# Editing a minibinder against a bacterial DUF4248 protein

The target is a bacterial DUF4248 domain-containing protein, possibly one domain of a longer chain, and the binder is a 92-residue minibinder.

Target: MEMRTYTKSELARLYFPMLDADLAMRKLRRWIKQNPALDEALSLCHVSKNADFYSRKQVSLIVEYFDEP

Starting binder: SPEEAALAILRKNPTPSPEVREQLKPIVREVVKAAVAEARKTGRTLMAAARIALNFFGGLASKVFGTGTPEFSAYVDALDDLITEEIEKYKQ

Predicted starting complex, target first:
């Protein structure tokens, strides 16, 4: 995969291709919250929690913890 | 096969009652074991194994209930819980 900005929906669907978009997003967020170090690292990337995307740096962090989809 | 066993349970049971979750546990254990072995063979994490297992069951649940139904969502949540419990055993 490319290390770039993804919408939260895009990235969630890459990780959970068998789920509908809303459920995939909920599962990705749940899995992030189950990893407090990752959750904290994402919060320090200067991106609003309300953004509909993950920045390139945030995507890199997610891939570090969950591997590439 | 774990695929046939899981489908039989899902087809008979529209909701993942506690009794149905107990029936699913040995199948989840088998699928997680295989997913962990595959993840380790390719140098990937336990989280990748958990994802492999969830996508396996998500595919089966979608065949039985269709995506976007309350049955599908309930089963994905139940299976996520069972997979998470099983994966925790590998962290010890």
């Amino acid at each position: 995969m490319e290390m770039r900005t993804y919408t939260k929906s895009e990235l969630a669907r890459l990780y959970f291709p068998m789920l509908d978009a809303d459920l995939a997003m909920r599962k990705l967020r749940r899995w992030i919250k189950q990893n407090p170090a990752l959750d904290e690292a994402l919060s320090l990337c200067h991106v609003s929690k309300n953004a509909d995307f993950y920045s390139r740096k945030q995507v890199s962090l997610i891939v570090e913890y969950f591997d590439e989809p | 096969s774990p695929e046939e066993a899981a489908l039989a349970i899902l087809r008979k049971n529209p909701t993942p009652s506690p009794e149905v979750r107990e029936q699913l546990k040995p199948i989840v254990r088998e699928v997680v074991k295989a997913a962990v072995a595959e993840a380790r063979k390719t140098g990937r994490t336990l989280m990748a194994a958990a994802r492999i297992a969830l996508n396996f069951f998500g595919g089966l649940a979608s065949k039985v209930f269709g995506t976007g139904t309350p049955e599908f969502s309930a089963y994905v949540d139940a299976l996520d819980d069972l997979i998470t419990e099983e994966i925790e055993k590998y962290k010890q």

The site combines the target's aromatic Tyr15, Phe16, Trp31 and Phe66, a loop from Pro17 to Asp20, a helical face bearing Leu23, Arg26, Lys27 and Arg30, and a tail beginning at Asp67. In the starting design, the binder's helix 3 lay against the aromatic residues, the loop before it met the tail, and helix 4 ran along the target's leucines and positive charges.

All structures and outcomes here were computed, and none was tested by experiment. Each design was made from the best one so far, called the parent, and compared with it.

## 1. Ala48→Leu/Gly59→Ile

With Ala48→Leu/Gly59→Ile, predicted binding was reduced. Ala48 had rested against the target's Asp67, which leucine only grazed, although binder Arg44 gained a salt bridge to that aspartate. Ile59 made fuller contact with target Met18. A bulky hydrophobic group may sit badly beside the acidic tail, but neither edit was tested alone.

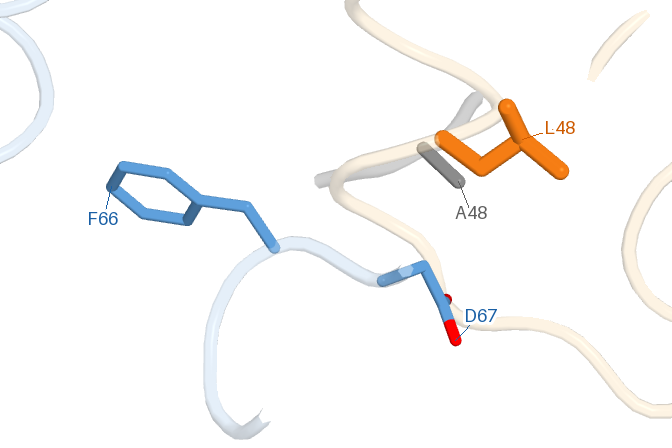
Ala48→Leu near target Phe66 and Asp67, with the old side chain in gray, the new one in orange and target residues in blue. The close-ups each come from a single predicted structure, whose polar contacts are dashed; the text follows the consensus of the predictions, so the two can differ.

## 2. Phe72→Leu/Asp80→Asn

Phe72→Leu/Asp80→Asn scored far below the parent. Leu72 kept the phenylalanine's contact with target Leu23 but lost Leu19. Asn80 still hydrogen-bonded to target Trp31, but without a charge it gave up the salt bridges to Lys27 and Arg30. Neutralizing an acid that faced such a basic patch is a plausible cause, though the leucine may share the blame.

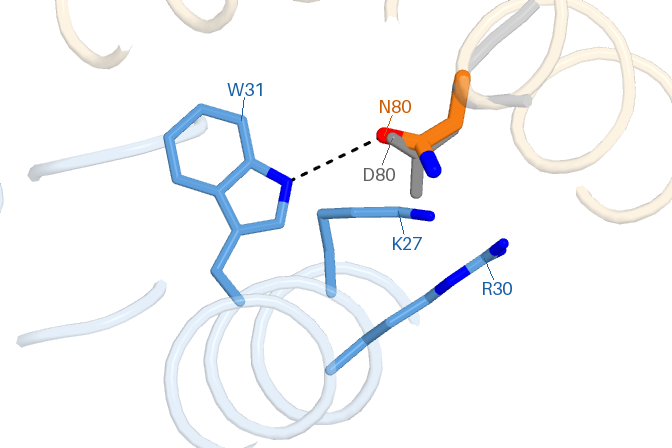
Asp80→Asn with target Lys27, Arg30 and Trp31.

## 3. Thr42→Arg/Phe72→His

Thr42→Arg/Phe72→His gave a better predicted binder and became the parent. Position 42 made no lasting contact with the target before or after. His72 stayed against target Leu19 and let go of Leu23. Meanwhile, the backbone of binder Gly68 gained a hydrogen bond to target Asp20, and binder Asn55 settled against Phe16. The smaller, more polar ring may have let the binder sit better on the target loop, though Arg42 could also have contributed.

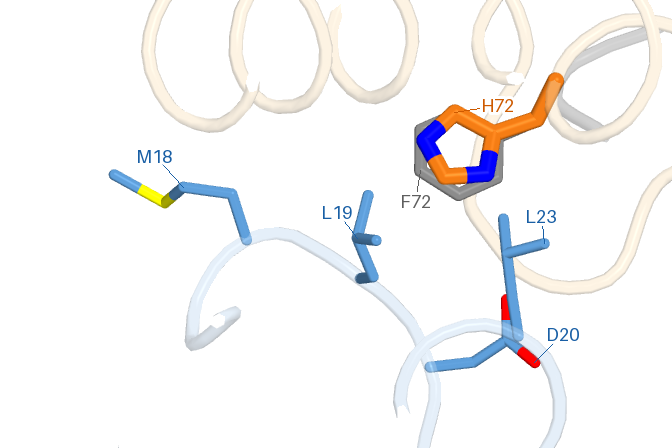
Phe72→His with target Met18, Leu19, Asp20 and Leu23.

## 4. Thr67→Lys

Thr67→Lys left predicted binding essentially unchanged, and the parent stayed. The binder's threonine had only brushed target Met18 and Asp20. Lysine lay along Met18, Leu19 and Asp20 and hydrogen-bonded to the backbone of Pro17. The cost of pinning down a long, flexible side chain may have offset these new contacts.

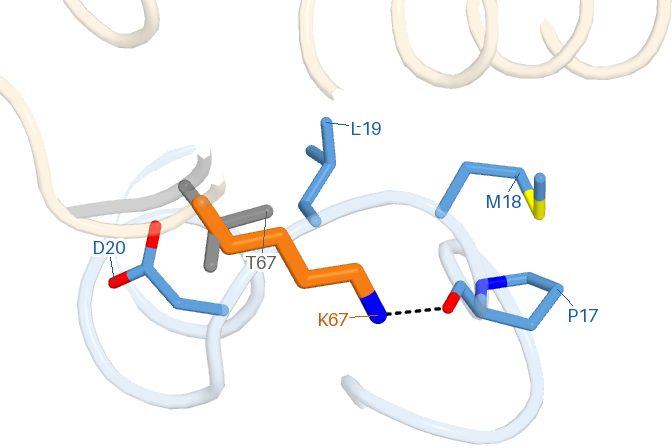
Thr67→Lys beside the target loop from Pro17 to Asp20.

## 5. Gly58→Tyr/Asp77→Glu

Predicted binding fell sharply with Gly58→Tyr/Asp77→Glu. Where glycine had left room, tyrosine reached target Phe16, Leu19 and Lys27. Binder Leu54 and Asn55 lost Phe16, however, and Gly68 lost its bond to Asp20, as if the ring had wedged the surfaces apart. Glu77 kept its charge yet lost the salt bridges to target Arg26 and Lys27. Either edit could have done the damage.

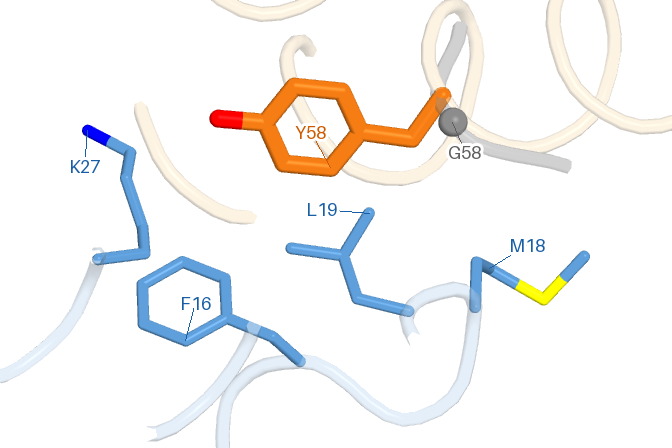
Gly58→Tyr among target Phe16, Met18, Leu19 and Lys27.

## 6. Ala35→Glu

Ala35→Glu scored above the parent and was carried forward. Position 35, in helix 2, made no steady contact with the target as either residue. The visible gain was elsewhere, a hydrogen bond from binder Asn55 to the backbone of target Met18. The effect was presumably indirect, and the contacts do not show how it arose.

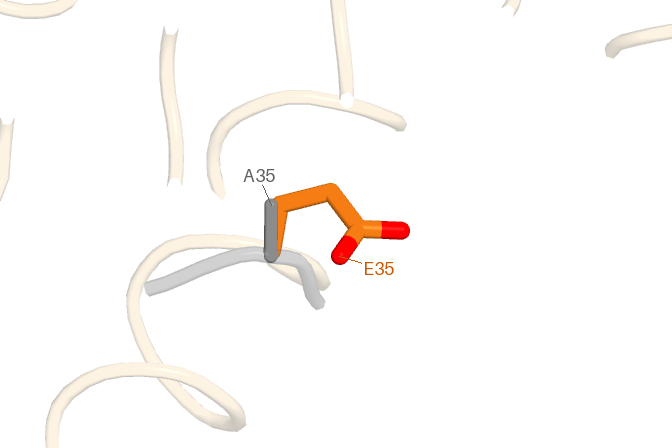
Ala35→Glu, with no target residue close enough to be drawn.

## 7. Val76→Met/Thr84→Ser

Val76→Met/Thr84→Ser was a much poorer predicted binder. Valine had nestled against target Leu19, Leu23 and Lys27. Methionine kept the leucines but met Lys27 through a backbone hydrogen bond. Binder Leu54 lost Lys27, and Asn55 lost Phe16 and its bond to Met18. Position 84 only skimmed target Gln34 either way, so the longer side chain at 76 is the likelier cause of the disruption.

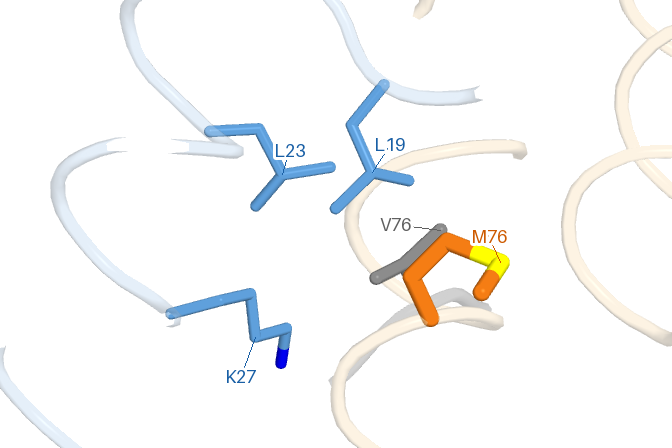
Val76→Met with target Leu19, Leu23 and Lys27.

## 8. Leu10→Val/Arg51→Ala

Leu10→Val/Arg51→Ala improved predicted binding and became the new parent. Position 10, in helix 1, lay outside the interface. Arg51 had stretched across target Tyr15, Phe16, Trp31 and Pro69, whereas alanine touched only Trp31. Removing a large, charged side chain from this hydrophobic patch may have eased crowding or the cost of burying a charge, although a contribution from Val10 cannot be excluded.

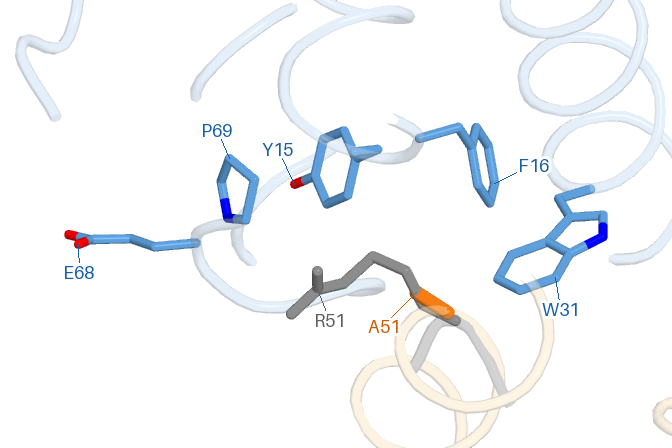
Arg51→Ala with target Tyr15, Phe16, Trp31, Glu68 and Pro69.

## 9. Thr84→Phe

Thr84→Phe scored about level with the parent and was not kept. Threonine had hardly reached target Gln34, while phenylalanine leaned on both Gln34 and Trp31. The ring evidently fitted at this edge of the site, but the added contact brought no clear advantage.

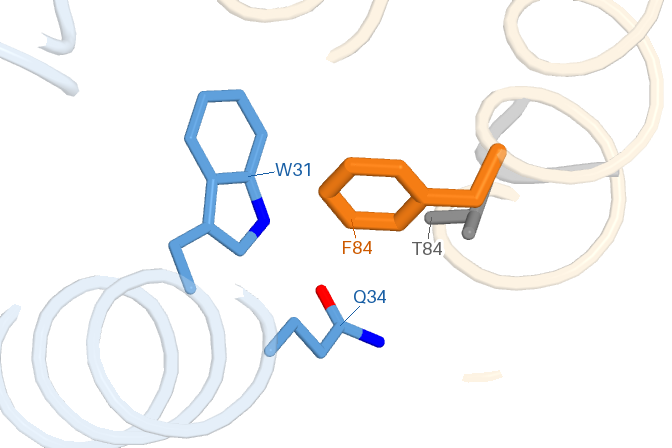
Thr84→Phe beside target Trp31 and Gln34.

## 10. Asn55→Leu/His72→Trp

Asn55→Leu/His72→Trp scored far below the parent, and the complex could not be modelled with confidence. In the parent, Asn55 hydrogen-bonded to the backbone of target Tyr15 and Met18 while touching Phe16, Pro17 and Met18. A leucine side chain cannot make those bonds, and tryptophan needs more room than His72 occupied beside target Leu19. Without a reliable structure, both explanations remain guesses.

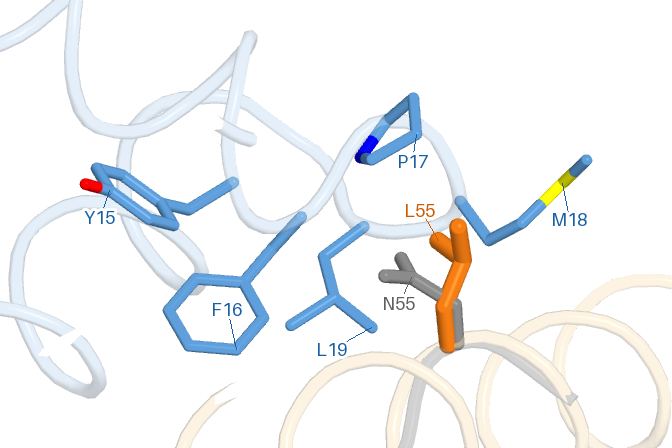
Asn55→Leu, laid onto the parent's pose, with target residues Tyr15 to Leu19.

## 11. Asp77→Ser/Asp80→Glu

Asp77→Ser/Asp80→Glu greatly reduced predicted binding. Ser77 offered a hydrogen bond to target Lys27 in place of the salt bridges to Arg26 and Lys27. Glu80 preserved the aspartate's polar contacts and also lay against Arg30. Elsewhere, binder Leu54 and Val76 lost Lys27, and Gly68 lost Asp20. The missing charge, the longer acid or both may have unsettled the packing around the target's lysine.

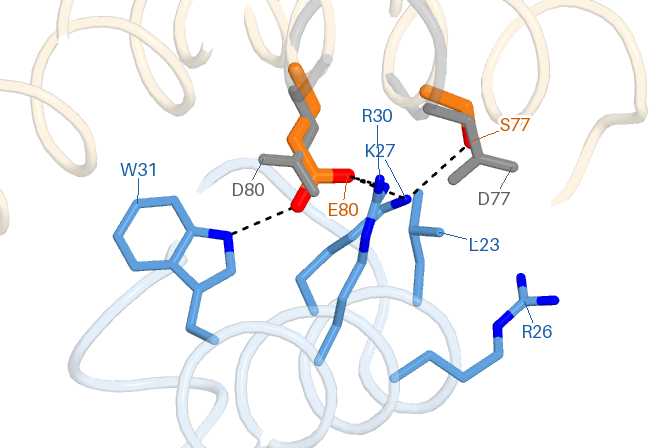
Asp77→Ser/Asp80→Glu with target Leu23, Arg26, Lys27, Arg30 and Trp31.

## 12. Ser73→Glu/Asp81→Glu

Predicted binding held steady with Ser73→Glu/Asp81→Glu, so the parent remained. Glu73 replaced serine's hydrogen bond to target Arg26 with a salt bridge and closer packing. Glu81 lost the salt bridge to target Arg30 and scarcely reached that residue. The gain and loss may have cancelled, or neither may have mattered much.

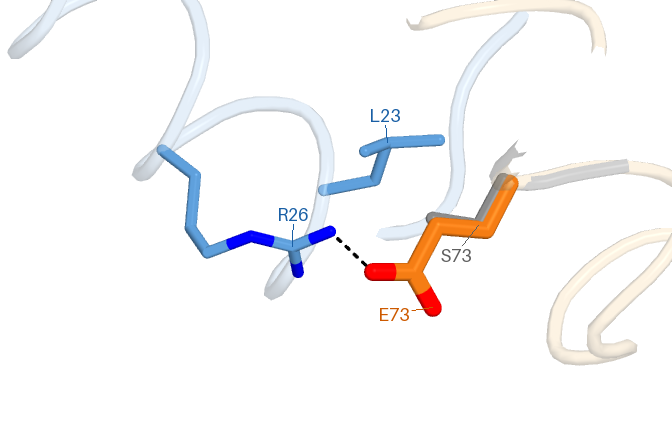
Ser73→Glu near target Leu23 and Arg26.

## 13. Ala51→Met/Asn55→Gln

Ala51→Met/Asn55→Gln made a far poorer predicted binder. Methionine reached beyond target Trp31 to Tyr15, Phe16 and Phe66. Gln55 kept the backbone bond to target Tyr15 but lost the one to Met18. Lengthening these residues, a helical turn apart, may have kept helix 3 from seating closely, but their effects cannot be separated.

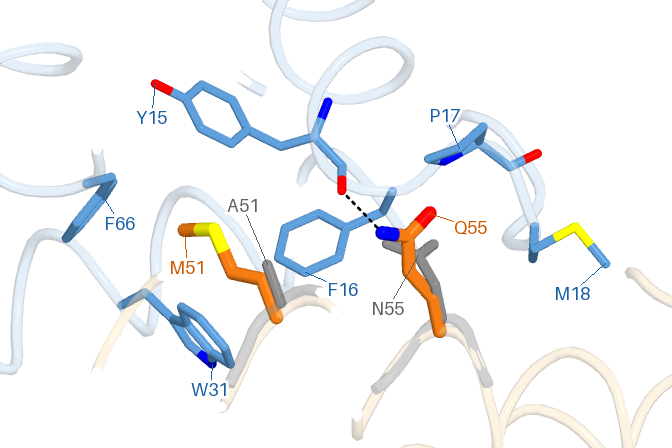
Ala51→Met/Asn55→Gln with target Tyr15 to Met18, Trp31 and Phe66.

## 14. Ala51→Gly/Asn55→Arg

With Ala51→Gly/Asn55→Arg, predicted binding dropped steeply and no trustworthy pose emerged. Glycine removes the methyl group that touched target Trp31 and tends to weaken helices. Arginine is much longer than the asparagine that fitted against the target's backbone at Tyr15 and Met18. Either could plausibly have upset the interface.

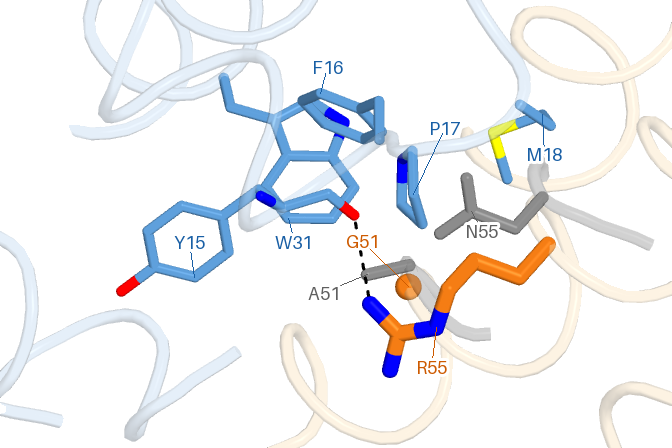
Ala51→Gly/Asn55→Arg with target Tyr15 to Met18 and Trp31.

## 15. Ala51→Leu

Ala51→Leu scored below the parent. Leucine added target Tyr15 and Phe16 to alanine's contact with Trp31, which looks like a good chemical match. Because this edit came alone, it shows that the predictions preferred alanine here. Together with the arginine and methionine designs, it suggests that there was little room for bulk, charged or not.

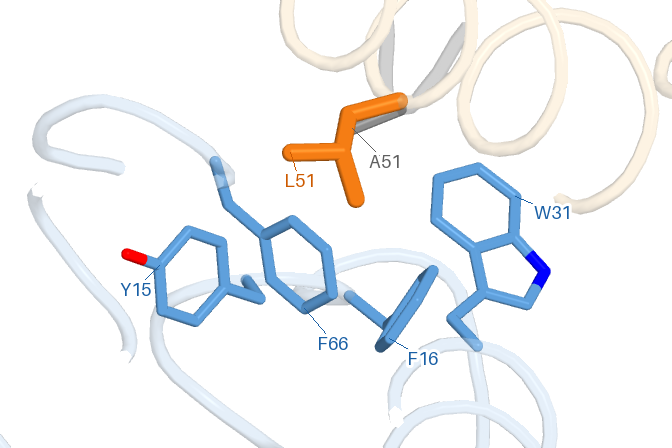
Ala51→Leu among target Tyr15, Phe16, Trp31 and Phe66.

## 16. Gly59→Arg

Gly59→Arg made no real difference to predicted binding and was set aside. Arginine lay against target Met18, which glycine had only grazed, while binder His72 lost its contact with Leu19. Position 59 appeared to tolerate a large side chain without profiting from it.

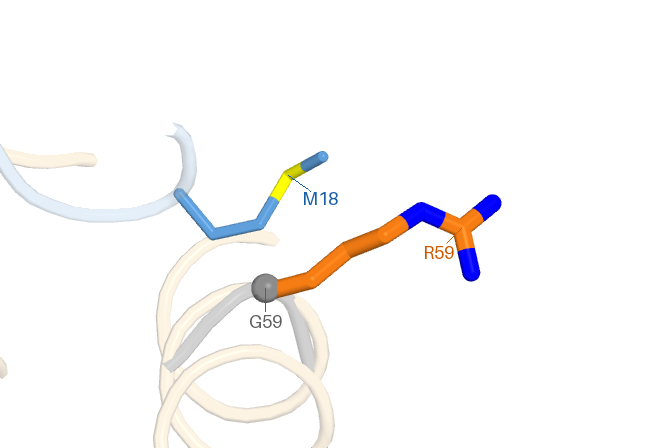
Gly59→Arg beside target Met18.

## 17. Thr67→Lys/Thr84→Asp

Thr67→Lys/Thr84→Asp scored far below the parent. Lys67 again lay along target Met18, Leu19 and Asp20, now without the bond to Pro17. Asp84 gained a salt bridge to target Arg30 and a hydrogen bond to Gln34, while binder Val76 lost Lys27. Lys67 alone had made little difference on an earlier parent, so suspicion falls on Asp84 or the combination. The new contacts do not explain so large a drop.

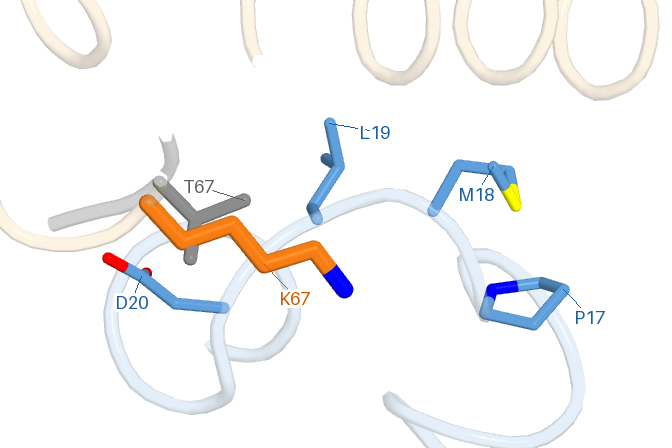
Thr67→Lys with target Pro17, Met18, Leu19 and Asp20.

## 18. His72→Arg/Asp81→Tyr

His72→Arg/Asp81→Tyr was a poorer predicted binder than the parent. Arg72 traded contact with target Leu19 for a salt bridge to Asp20 and a hydrogen bond to the Met18 backbone, while binder Gly68 lost its own bond to Asp20. Tyr81 gave up the salt bridge to target Arg30, although binder Thr84 picked up Arg30 and Trp31. The new interactions apparently did not make up for those displaced.

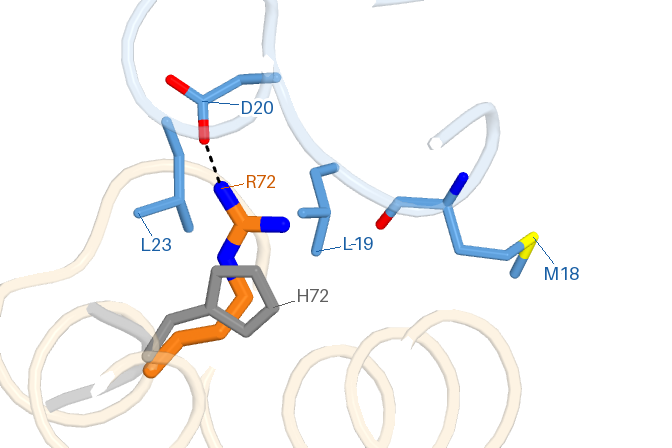
His72→Arg with target Met18, Leu19, Asp20 and Leu23.

## What this target wants

The best binder was design 8, carrying Leu10→Val/Ala35→Glu/Thr42→Arg/Arg51→Ala/Phe72→His. It scored far above the start, with a confidently predicted interface.

Final binder: SPEEAALAIVRKNPTPSPEVREQLKPIVREVVKAEVAEARKRGRTLMAAAAIALNFFGGLASKVFGTGTPEHSAYVDALDDLITEEIEKYKQ

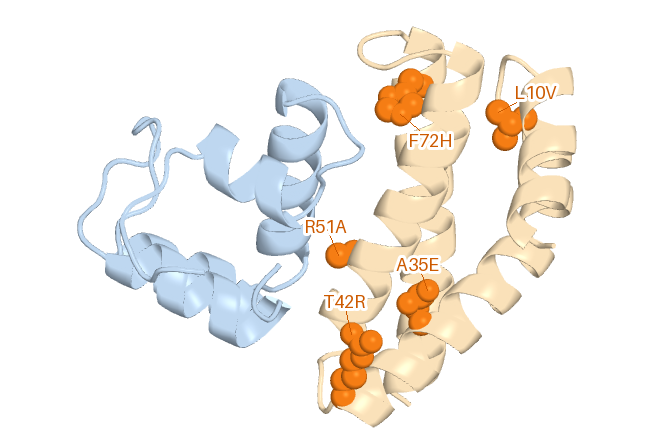
The final complex, with the target in pale blue, the binder in pale orange and side chains that differ from the start as orange spheres.

On helix 3, the predictions favor a close fit to the target's aromatic patch: alanine at 51 against Trp31, flanked by the binder's Met47, Ala50 and Leu54, and a short amide at 55 to bond with the backbone of Tyr15 and Met18. Binder Arg44, Thr45 and Ala48 held the target's tail around Asp67, and the backbone of Gly68 bonded to target Asp20. Several of these positions were never varied.

On helix 4, the predictions favor histidine at 72 and a compact valine at 76 against target Leu19, with aspartates at 77 and 80 facing Arg26, Lys27 and Arg30. That evidence comes from paired edits, so the individual preferences are tentative. Binder Ser73 and Asp81 also met the arginines, but tolerated a joint change to glutamate.

The changes to avoid are added bulk at 51 and, less certainly, added bulk at 48, 58 or 76, replacement of Asn55, Asp77 or Asp80, and an aspartate at 84. Larger side chains at 59, 67 and 84 added contacts without improving predicted binding, so touching more of this target was not enough.